# Substitutions in an antibody Fv directed at a TusA family sulfurtransferase

The target is a sulfurtransferase TusA family protein from Reinekea.

Target sequence: MSVHQNHTEQESRLRIDTKTMRCPMPLLKLKMALSQCQVGTCIELEATDAGSKKDIPAYIELTKHRLVEQRDADGVYTFCIIKGE

Starting Fv, numbered sequentially along each chain: VH: QVQLVESGGGVVKPGGSLRVSCVVSGFTFSDYLMHWVRQAPGKGLEWVSSISLSGGWINYAESVKGRFTISRDNAKNSLYLQMNSLRAEDTAVYYCARDDFLKEDSGSLDPWGQGTLVTVSS VL: QAVVTQPPSVSGAPGQRVIISCTGSGSGNIFRKYVHWYQQLPGTAPKLLIYGDNKRASGVPDRFSGSKSGTSASLAITGLQAEDEADYYCQSGLSTGRVVFGGGTKLTVL

Structure prediction before any mutation:
């Protein structure tokens, strides 16, 4: 008997792990996630591809999405993006 | 009800230091990116600094870089701006403002505090 | 690099319509992002007026409206009233986490 013990977390947060991927895959995964989520969704993306440090902010600048966090910890880059219209 | 209250303004000599604070209530402080914005007497609004939810991403206006330090203590619902090497042109009312990026696809600043006046005078 | 320009002042008589412009220039298209507008009454903190290009903040009368086209945004005020005399600022943001304000426009009601 499956009981719905997995409470649905708020759909406001998505995590995308691209740490094993190279350019252009981190950006493509981000674009795909943004196309499939609702406005206001927070996407947290992790990457190790150095090109992502320039490519992701540059892409977001051209859109209504909002970059609200960018960290570099031991070669793991973390981006938090809020879906805009 | 959401409130932002700045304090710590005052008169300081050029080259001196001052810390202004913003205490918030009525919302989950740790869920919001925060800003400092200043306004010199008779002048327009000038963005000063922003700090991310965790404090892991900080940005400064070029005019204050190296002299000002933004920080936050989420446990105390407090935002800070440490201002060092103060100059006459830093004289302004300093506002804290909440970045409401979670509200309706918006990145607007709402609400603002009442401001605290910093005067740099010899 | 990005610069947001507003006229320093505009004026109108009661009941008239005024438009306050907000123009982006410099590198990058700063106006691909949302533009927000703030009203600052004399001696008070700024208050959110228009957000998301064209949405009114709570309590803002419908005689205030916002629009955006290309590198230009506008705040329109119809049925001008004496209490509308204030400074008005547009604001947009950059992907680097920075916020950019226009220089502000003083509205005088004649």
């Amino acid at each position: 008997m499956s009981v719905h013990q997995n409470h649905t977390e708020q759909e406001s947060r998505l995590r995308i792990d691209t740490k094993t991927m190279r350019c252009p895959m981190p950006l493509l995964k981000l674009k795909m996630a943004l196309s499939q989520c609702q406005v206001g969704t927070c996407i947290e993306l992790e990457a190790t591809d150095a090109g992502s440090k320039k490519d992701i902010p540059a892409y977001i600048e051209l859109t209504k999405h909002r970059l609200v966090e960018q960290r570099d910890a031991d070669g793991v880059y973390t981006f938090c993006i809020i879906k805009g219209e | 009800q959401v409130q932002l209250v700045e304090s710590g303004g005052g008169v300081v000599k050029p080259g001196g230091s001052l810390r202004v604070s913003c205490v918030v209530s009525g919302f989950t402080f740790s869920d919001y990116l925060m800003h400092w914005v200043r306004q010199a007497p008779g002048k327009g609004l000038e963005w000063v600094s922003s700090i991310s939810l965790s404090g892991g991403w900080i940005n400064y206006a070029e005019s204050v870089k190296g002299r000002f330090t933004i920080s936050r203590d989420n446990a105390k619902n407090s935002l800070y701006l440490q201002m060092n090497s103060l100059r006459a042109e830093d004289t302004a009312v300093y506002y804290c403002a909440r970045d409401d990026f979670l509200k309706e696809d918006s990145g607007s600043l709402d609400p603002w505090g009442q401001g605290t006046l910093v005067t740099v005078s010899s | 690099q990005a610069v947001v320009t507003q006229p320093p002042s505009v004026s109108g008589a009661p009941g008239q319509r005024v438009i306050i412009s907000c123009t982006g220039s410099g590198s990058g298209n700063i106006f691909r992002k949302y533009v927000h507008w703030y009203q600052q009454l004399p001696g008070t903190a700024p208050k959110l007026l228009i957000y998301g290009d064209n949405k009114r903040a709570s309590g803002v009368p419908d005689r205030f409206s916002g629009s955006k086209s290309g590198t230009s945004a506008s705040l329109a005020i119809t049925g001008l009233q004496a209490e509308d005399e204030a400074d008005y600022y547009c604001q947009s943001g950059l992907s680097t986490g920075r916020v950019v304000f226009g220089g502000g426009t003083k509205l005088t009601v004649l």

All structures and binding changes described here are computed predictions, not measurements.

## Heavy-chain D100N

Heavy-chain Asp100, in CDR-H3, has no stable contact with the target. Under the D100N substitution, interaction is predicted to be favoured, and this candidate becomes the current lead. The Asn100 backbone hydrogen-bonds to target Arg66, and the backbone of light-chain Arg32 gains a bond to target Lys64. Because both bonds use the binder's backbone, removing the charge may help by letting the loops settle differently.

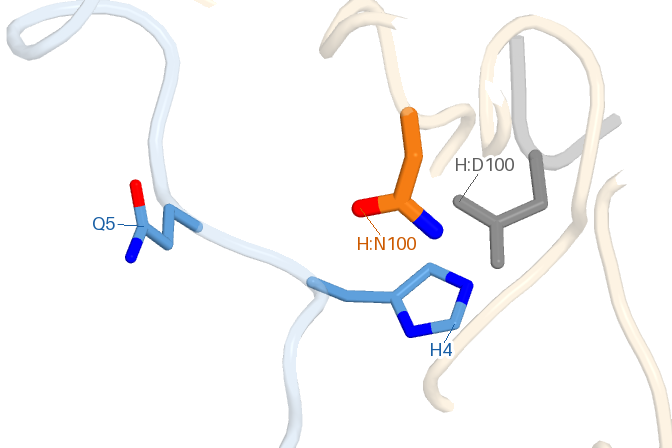
Heavy-chain D100N, with the old side chain in gray, the new one in orange, and target His4 and Gln5 in blue. Only one of the repeated predictions is pictured each time, with dashes for its possible hydrogen bonds; some don't hold up in repeat predictions, and the text doesn't count them.

## Light-chain R32I

Light-chain Arg32, in CDR-L1, rests against target Leu62 and bonds to target Lys64 through its backbone. R32I appears inconsequential for predicted binding and is not kept. Isoleucine preserves both contacts and also touches target Thr63, which suggests that the positive charge is dispensable here.

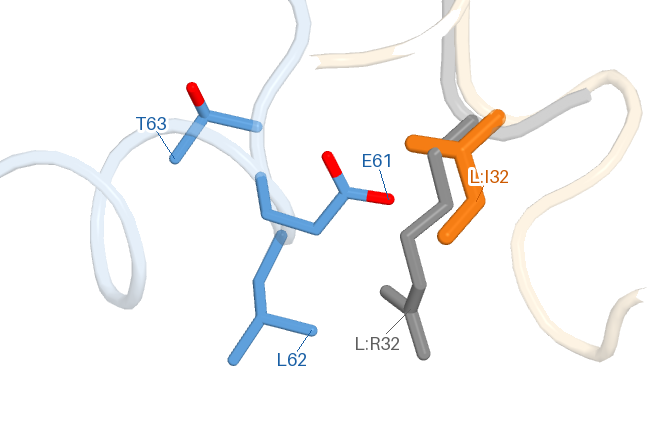
Light-chain R32I with target Glu61, Leu62 and Thr63.

## Heavy-chain S106D

Heavy-chain Ser106, in CDR-H3, only grazes target Arg66. The S106D candidate is expected to lose affinity and is set aside. Aspartate lies against Arg66 without forming a salt bridge, while light-chain Arg32 loses its bond to target Lys64. The carboxylate may give up water without gaining enough in return.

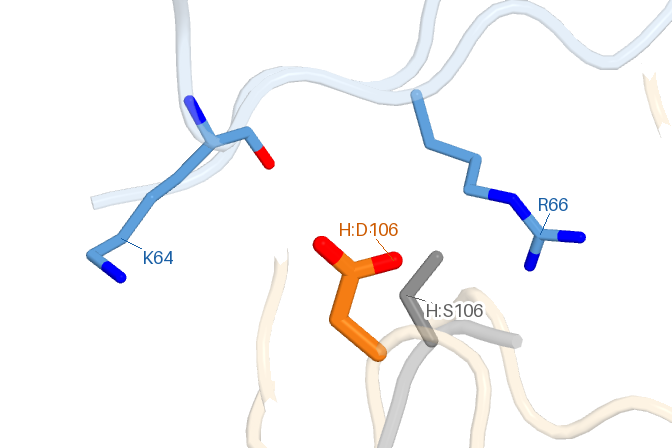
Heavy-chain S106D with target Lys64 and Arg66.

## Heavy-chain S52G

Heavy-chain Ser52, in CDR-H2, sits against target Glu69 and hydrogen-bonds to it. Under S52G, the modelled interaction is essentially unaffected, and the current lead stands. Glycine loses the bond and only brushes target Val68 and Glu69, while heavy-chain Phe101 gains contact with target Arg66. Either the hydroxyl contributes little or the new packing offsets its loss.

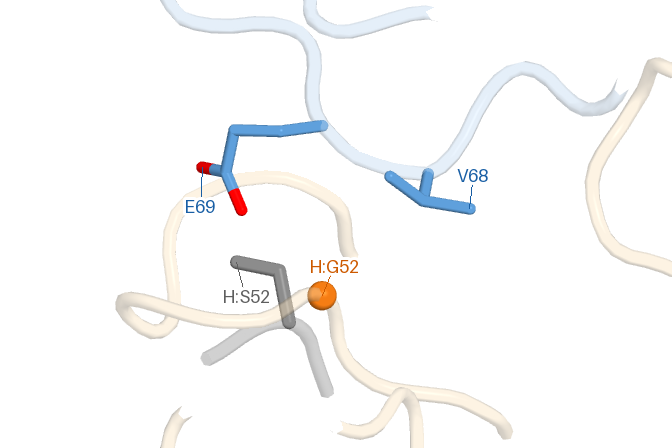
Heavy-chain S52G with target Val68 and Glu69.

## Heavy-chain L33K

Heavy-chain Leu33, in CDR-H1, makes a hydrophobic contact with target Val68. L33K appears detrimental to predicted binding, so leucine stays. The candidate cannot be placed reliably on the target, leaving its contacts unknown. A charged amine is plausibly a poor partner for valine, particularly with target Arg66 nearby.

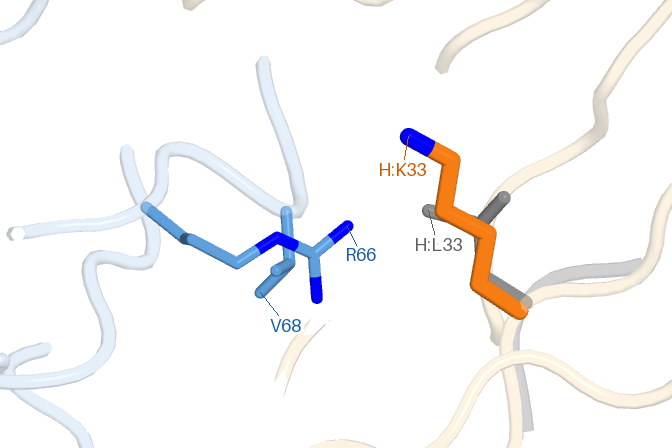
Heavy-chain L33K with target Arg66 and Val68.

## Heavy-chain L33D

L33D replaces the same heavy-chain leucine, next to target Val68, with a short acidic residue. This candidate is predicted to lose a great deal of affinity and is discarded. It too lacks a dependable bound structure. Since both charges fare poorly, the position probably needs nonpolar packing.

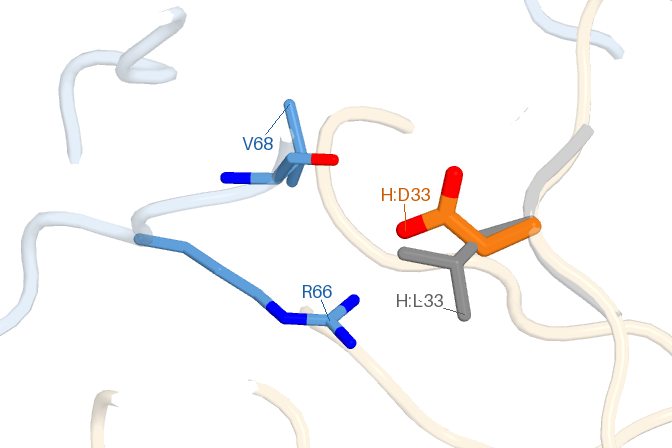
Heavy-chain L33D, laid onto the earlier design's pose, with target Arg66 and Val68.

## Heavy-chain F101T

Heavy-chain Phe101, in CDR-H3, lies against target His7 and Val68. Under F101T, interaction is predicted to be disfavoured, and the substitution is dropped. Threonine only skims target Arg66, Val68 and Ile82. Light-chain Tyr34 gains a hydrogen bond to the backbone of target Glu85, but light-chain Ser95 loses one to target Glu61. That loss and the thinner packing may account for the decline.

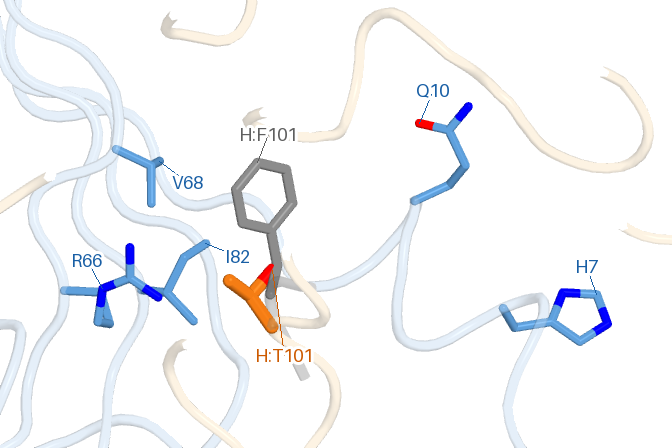
Heavy-chain F101T with target His7, Gln10, Arg66, Val68 and Ile82.

## Heavy-chain F101N

F101N exchanges the same heavy-chain ring, which contacts target His7 and Val68, for a small amide. It appears to make little difference to computed binding, and phenylalanine is retained.

Asparagine keeps the Val68 contact. Heavy-chain Gly56 gains a backbone hydrogen bond to target Glu69, and target Glu85 acquires a hydrogen bond from light-chain Tyr34 and a salt bridge with light-chain Lys55. Heavy-chain Trp57 loses contact with target Gln70. An aromatic ring thus seems unnecessary at position 101 if some packing survives and other contacts compensate.

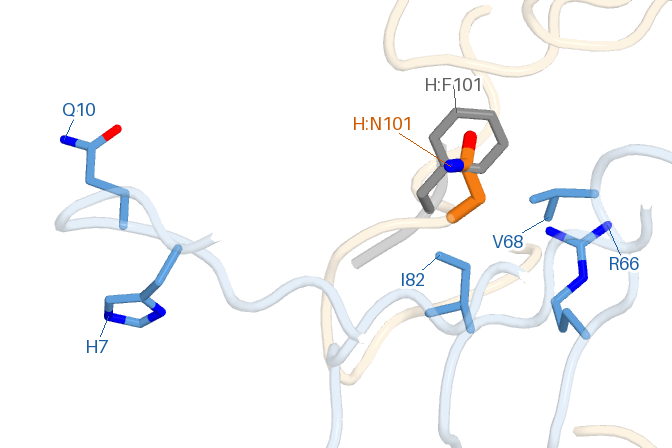
Heavy-chain F101N with target His7, Gln10, Arg66, Val68 and Ile82.

## Heavy-chain D99W

Heavy-chain Asp99, in CDR-H3, forms a salt bridge with target Arg66. The D99W candidate is expected to suffer a large loss of affinity and is rejected. No trustworthy binding arrangement emerges. The likely cause is removal of the arginine's charge partner, perhaps compounded by the bulk of the indole.

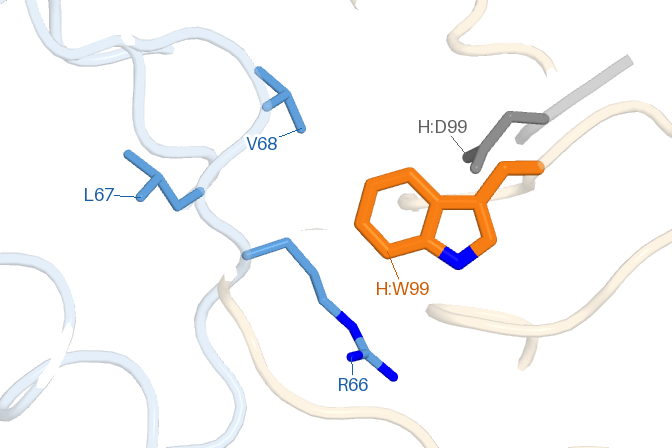
Heavy-chain D99W with target Arg66, Leu67 and Val68.

## Light-chain K33R

Light-chain Lys33, in CDR-L1, touches target Glu61 and hydrogen-bonds to the target backbone at Ile60, Thr63 and His65. K33R appears beneficial to predicted binding and joins D100N in the current lead.

Arginine preserves those hydrogen bonds, although it brings its charge near target Arg66. Heavy-chain Gly56 gains a backbone bond to target Glu69, and heavy-chain Phe101 meets Arg66. Target Lys64 loses its bond to light-chain Arg32 but is no longer close to the like-charged light-chain Lys68. The broad guanidinium group may serve a cluster of backbone carbonyls better than a single amine does.

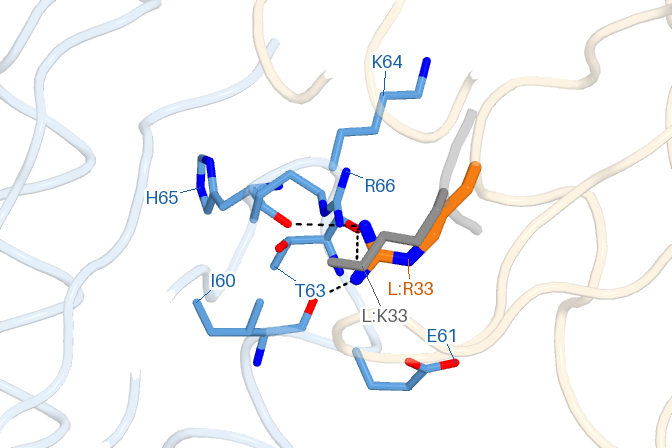
Light-chain K33R with target Ile60, Glu61, Thr63, Lys64, His65 and Arg66.

## Light-chain Y34D

In the current lead, light-chain Tyr34 of CDR-L1 has only glancing contact with target Lys64 and Glu85. Under Y34D, the modelled interaction is strongly disfavoured, and tyrosine stays. The bound structure is too uncertain to interpret, and tyrosine's faint contacts do not explain so large an effect. Aspartate might repel Glu85, or the ring might support the binder's own loops.

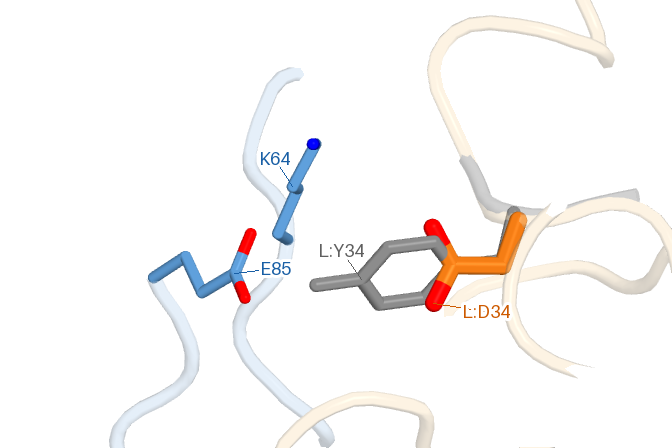
Light-chain Y34D with target Lys64 and Glu85.

## Light-chain L94N

Light-chain Leu94, in CDR-L3, scarcely reaches target Glu61. L94N appears highly beneficial to predicted binding and is carried forward.

Asparagine now fits against Glu61, and heavy-chain Leu53 gains a backbone-to-backbone hydrogen bond with target Val68. Light-chain Arg33 is no longer close to target Arg66, while heavy-chain Trp57 loses contact with target Leu67. A polar amide probably suits the glutamate better than leucine does, though the distant changes suggest that part of the gain comes from a wider adjustment of the interface.

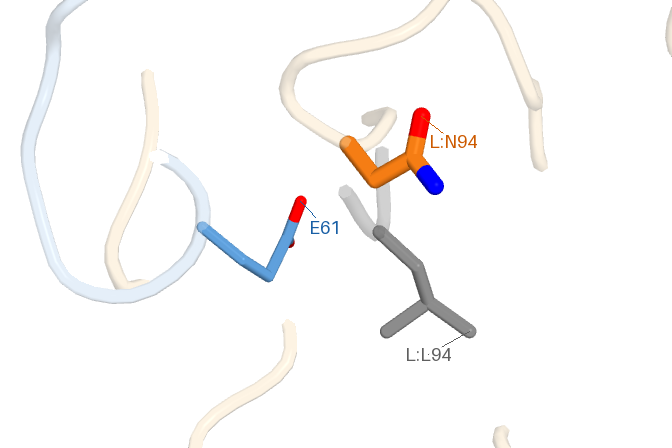
Light-chain L94N with target Glu61.

## Heavy-chain D31N

Heavy-chain Asp31, in CDR-H1, has marginal contact with target His7. The D31N candidate is predicted to keep roughly the affinity of the current lead and is not adopted. Asparagine hydrogen-bonds to target Arg13, but a bond at the edge of the site may simply replace one with water.

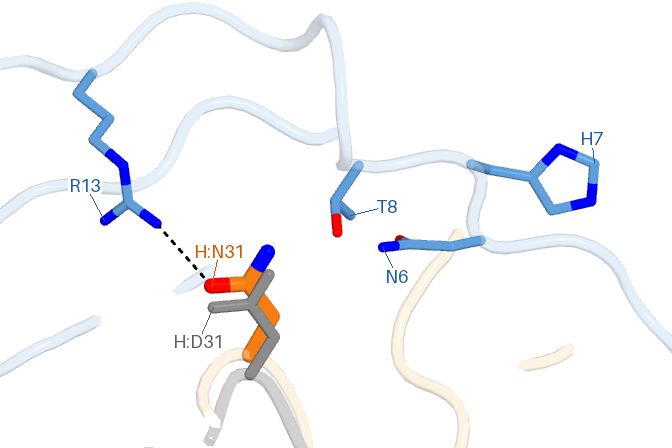
Heavy-chain D31N with target Asn6, His7, Thr8 and Arg13.

## Heavy-chain L53W

Heavy-chain Leu53, in CDR-H2, rests on target Val68, and its backbone hydrogen-bonds to the Val68 backbone and to target Glu69. Under L53W, interaction is predicted to be heavily disfavoured, so leucine remains. Tryptophan contacts target Val68 and Ile82, and heavy-chain Trp57 regains target Leu67, but the backbone bonds at position 53 disappear. The larger ring probably pushes the loop out of alignment with the target strand.

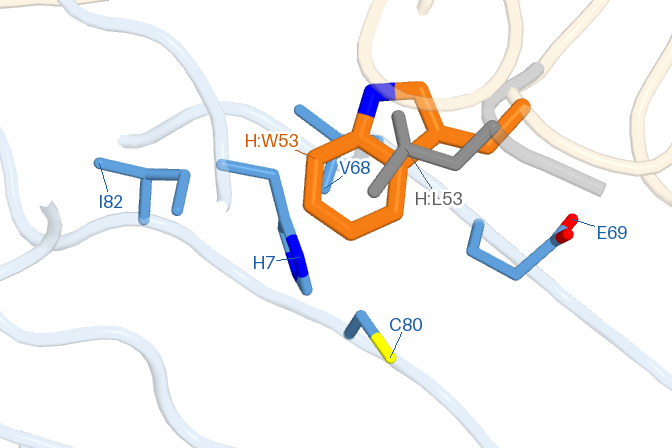
Heavy-chain L53W with target His7, Val68, Glu69, Cys80 and Ile82.

## Heavy-chain W57L and D110G

Heavy-chain Trp57, in CDR-H2, lies against target Gln70, whereas heavy-chain Asp110, in CDR-H3, has no consistent target contact. Together, W57L and D110G appear beneficial to computed binding, and both enter the current lead.

Leucine keeps the Gln70 contact, and glycine makes no steady contact of its own. Heavy-chain Ser54 gains a hydrogen bond to target Arg71, while heavy-chain Phe101 leaves target Val68. A smaller residue may let CDR-H2 settle, or glycine may reshape CDR-H3, but the two effects cannot be separated.

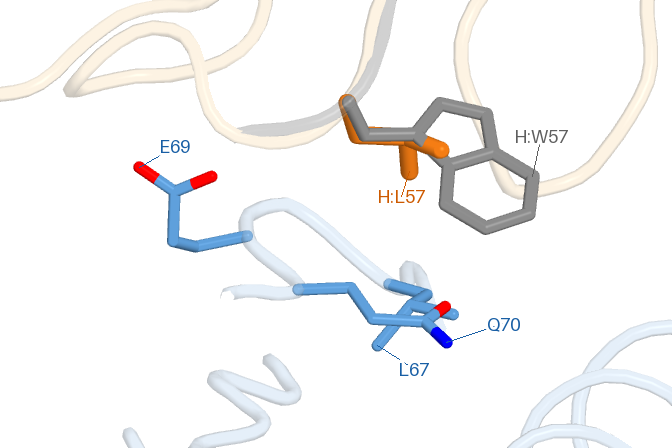
Heavy-chain W57L with target Leu67, Glu69 and Gln70.

## Heavy-chain Y32R

Heavy-chain Tyr32, in CDR-H1, leans on target His7 and hydrogen-bonds to its backbone. The Y32R candidate is expected to have about the affinity of the current lead, which stays unchanged. Arginine makes no lasting target contact, while light-chain Arg33 gains a bond to the backbone of target Lys64. The tyrosine's hold on the target's N-terminal loop may therefore be worth little.

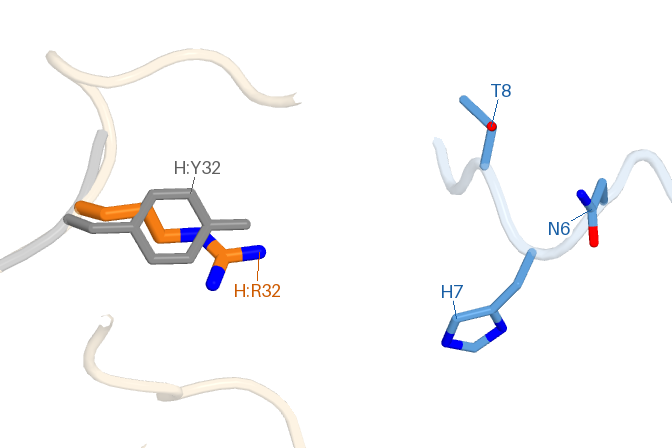
Heavy-chain Y32R with target Asn6, His7 and Thr8.

## Heavy-chain G26S and light-chain S95E

Heavy-chain Gly26, in CDR-H1, just brushes target Asn6. Light-chain Ser95, in CDR-L3, nestles against target Ile60 and Glu61. Its hydroxyl bonds to Glu61, and its backbone bonds to target Glu61, Arg66 and the Leu67 backbone. Under G26S with S95E, the modelled interaction is disfavoured, and neither is kept.

The binder shifts on the target, and Ser26 has no stable contact. Glu95 retains the packing and the Leu67 bond but loses the other bonds. Heavy-chain Leu53 lets go of target Val68, heavy-chain Phe101 trades target Ile82 for Val68, and heavy-chain Leu57 picks up target Leu67 and Glu69. A longer, acidic side chain beside Glu61 is a plausible cause, although neither substitution is tested alone.

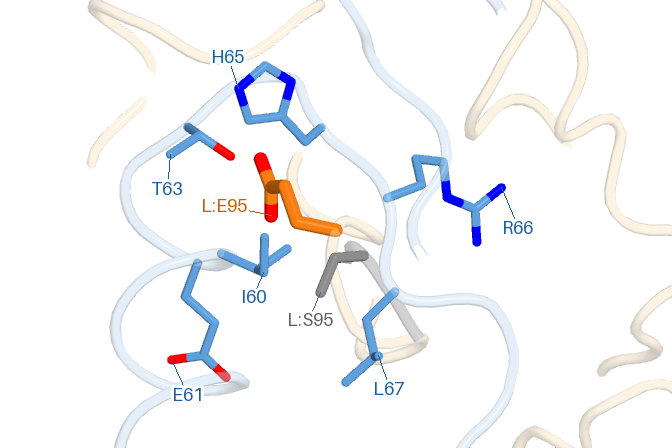
Light-chain S95E with target Ile60, Glu61, Thr63, His65, Arg66 and Leu67.

## Heavy-chain L57F

Heavy-chain Leu57, in CDR-H2, contacts target Gln70. L57F appears inconsequential for predicted binding, and leucine is retained. Phenylalanine spreads across target Leu67, Val68, Glu69 and Gln70, but heavy-chain Ser54 loses its bond to target Arg71. The added packing and the lost bond may roughly cancel.

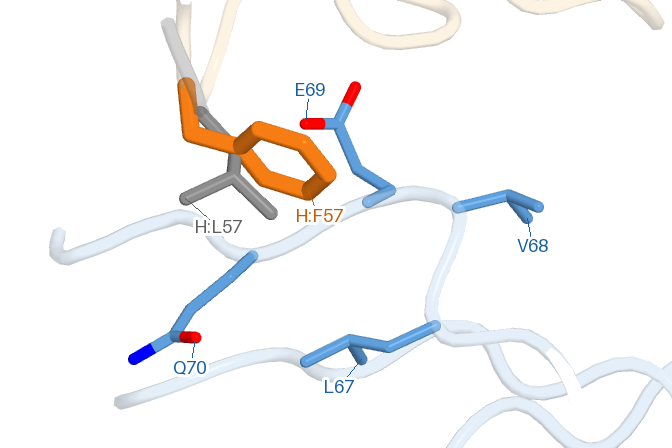
Heavy-chain L57F with target Leu67, Val68, Glu69 and Gln70.

## Heavy-chain W57L, D100N and D110G with light-chain K33R and L94N

The best design carries these five substitutions. It is predicted to bind far better than the starting Fv, and its interface is modelled with confidence.

Final sequence: VH: QVQLVESGGGVVKPGGSLRVSCVVSGFTFSDYLMHWVRQAPGKGLEWVSSISLSGGLINYAESVKGRFTISRDNAKNSLYLQMNSLRAEDTAVYYCARDNFLKEDSGSLGPWGQGTLVTVSS VL: QAVVTQPPSVSGAPGQRVIISCTGSGSGNIFRRYVHWYQQLPGTAPKLLIYGDNKRASGVPDRFSGSKSGTSASLAITGLQAEDEADYYCQSGNSTGRVVFGGGTKLTVL

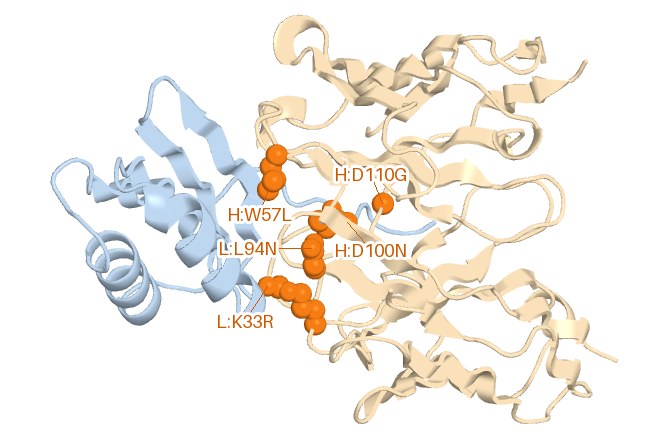
The final complex, with the target in pale blue, the binder in pale orange and side chains that differ from the start as orange spheres.

The predictions favour a binder that grips the target's helix end at Ile60 to Leu62, the following loop, and the strand from Arg66 to Arg71, with many hydrogen bonds involving backbone. On the light chain, they favour arginine at 33 to engage the target's carbonyls, a polar amide at 94 beside target Glu61, and probably a small hydrogen-bonding residue such as serine at 95.

On the heavy chain, they favour aspartate at 99 to pair with target Arg66, neutral asparagine at 100, and moderately sized nonpolar residues at 33 and 53 against target Val68. Serine at 54 bonds to target Glu69 and Arg71, while leucine and phenylalanine serve about equally at 57. Heavy-chain positions 31, 32 and 52 and light-chain position 32 tolerate the substitutions tried, and heavy-chain 101 accepts asparagine better than threonine.

The predictions argue against charge at heavy-chain 33, tryptophan at heavy-chain 53 or 99, and acidic residues at heavy-chain 106, light-chain 34 and possibly light-chain 95. They give no advantage to extra packing that comes at the cost of hydrogen bonds along the target strand.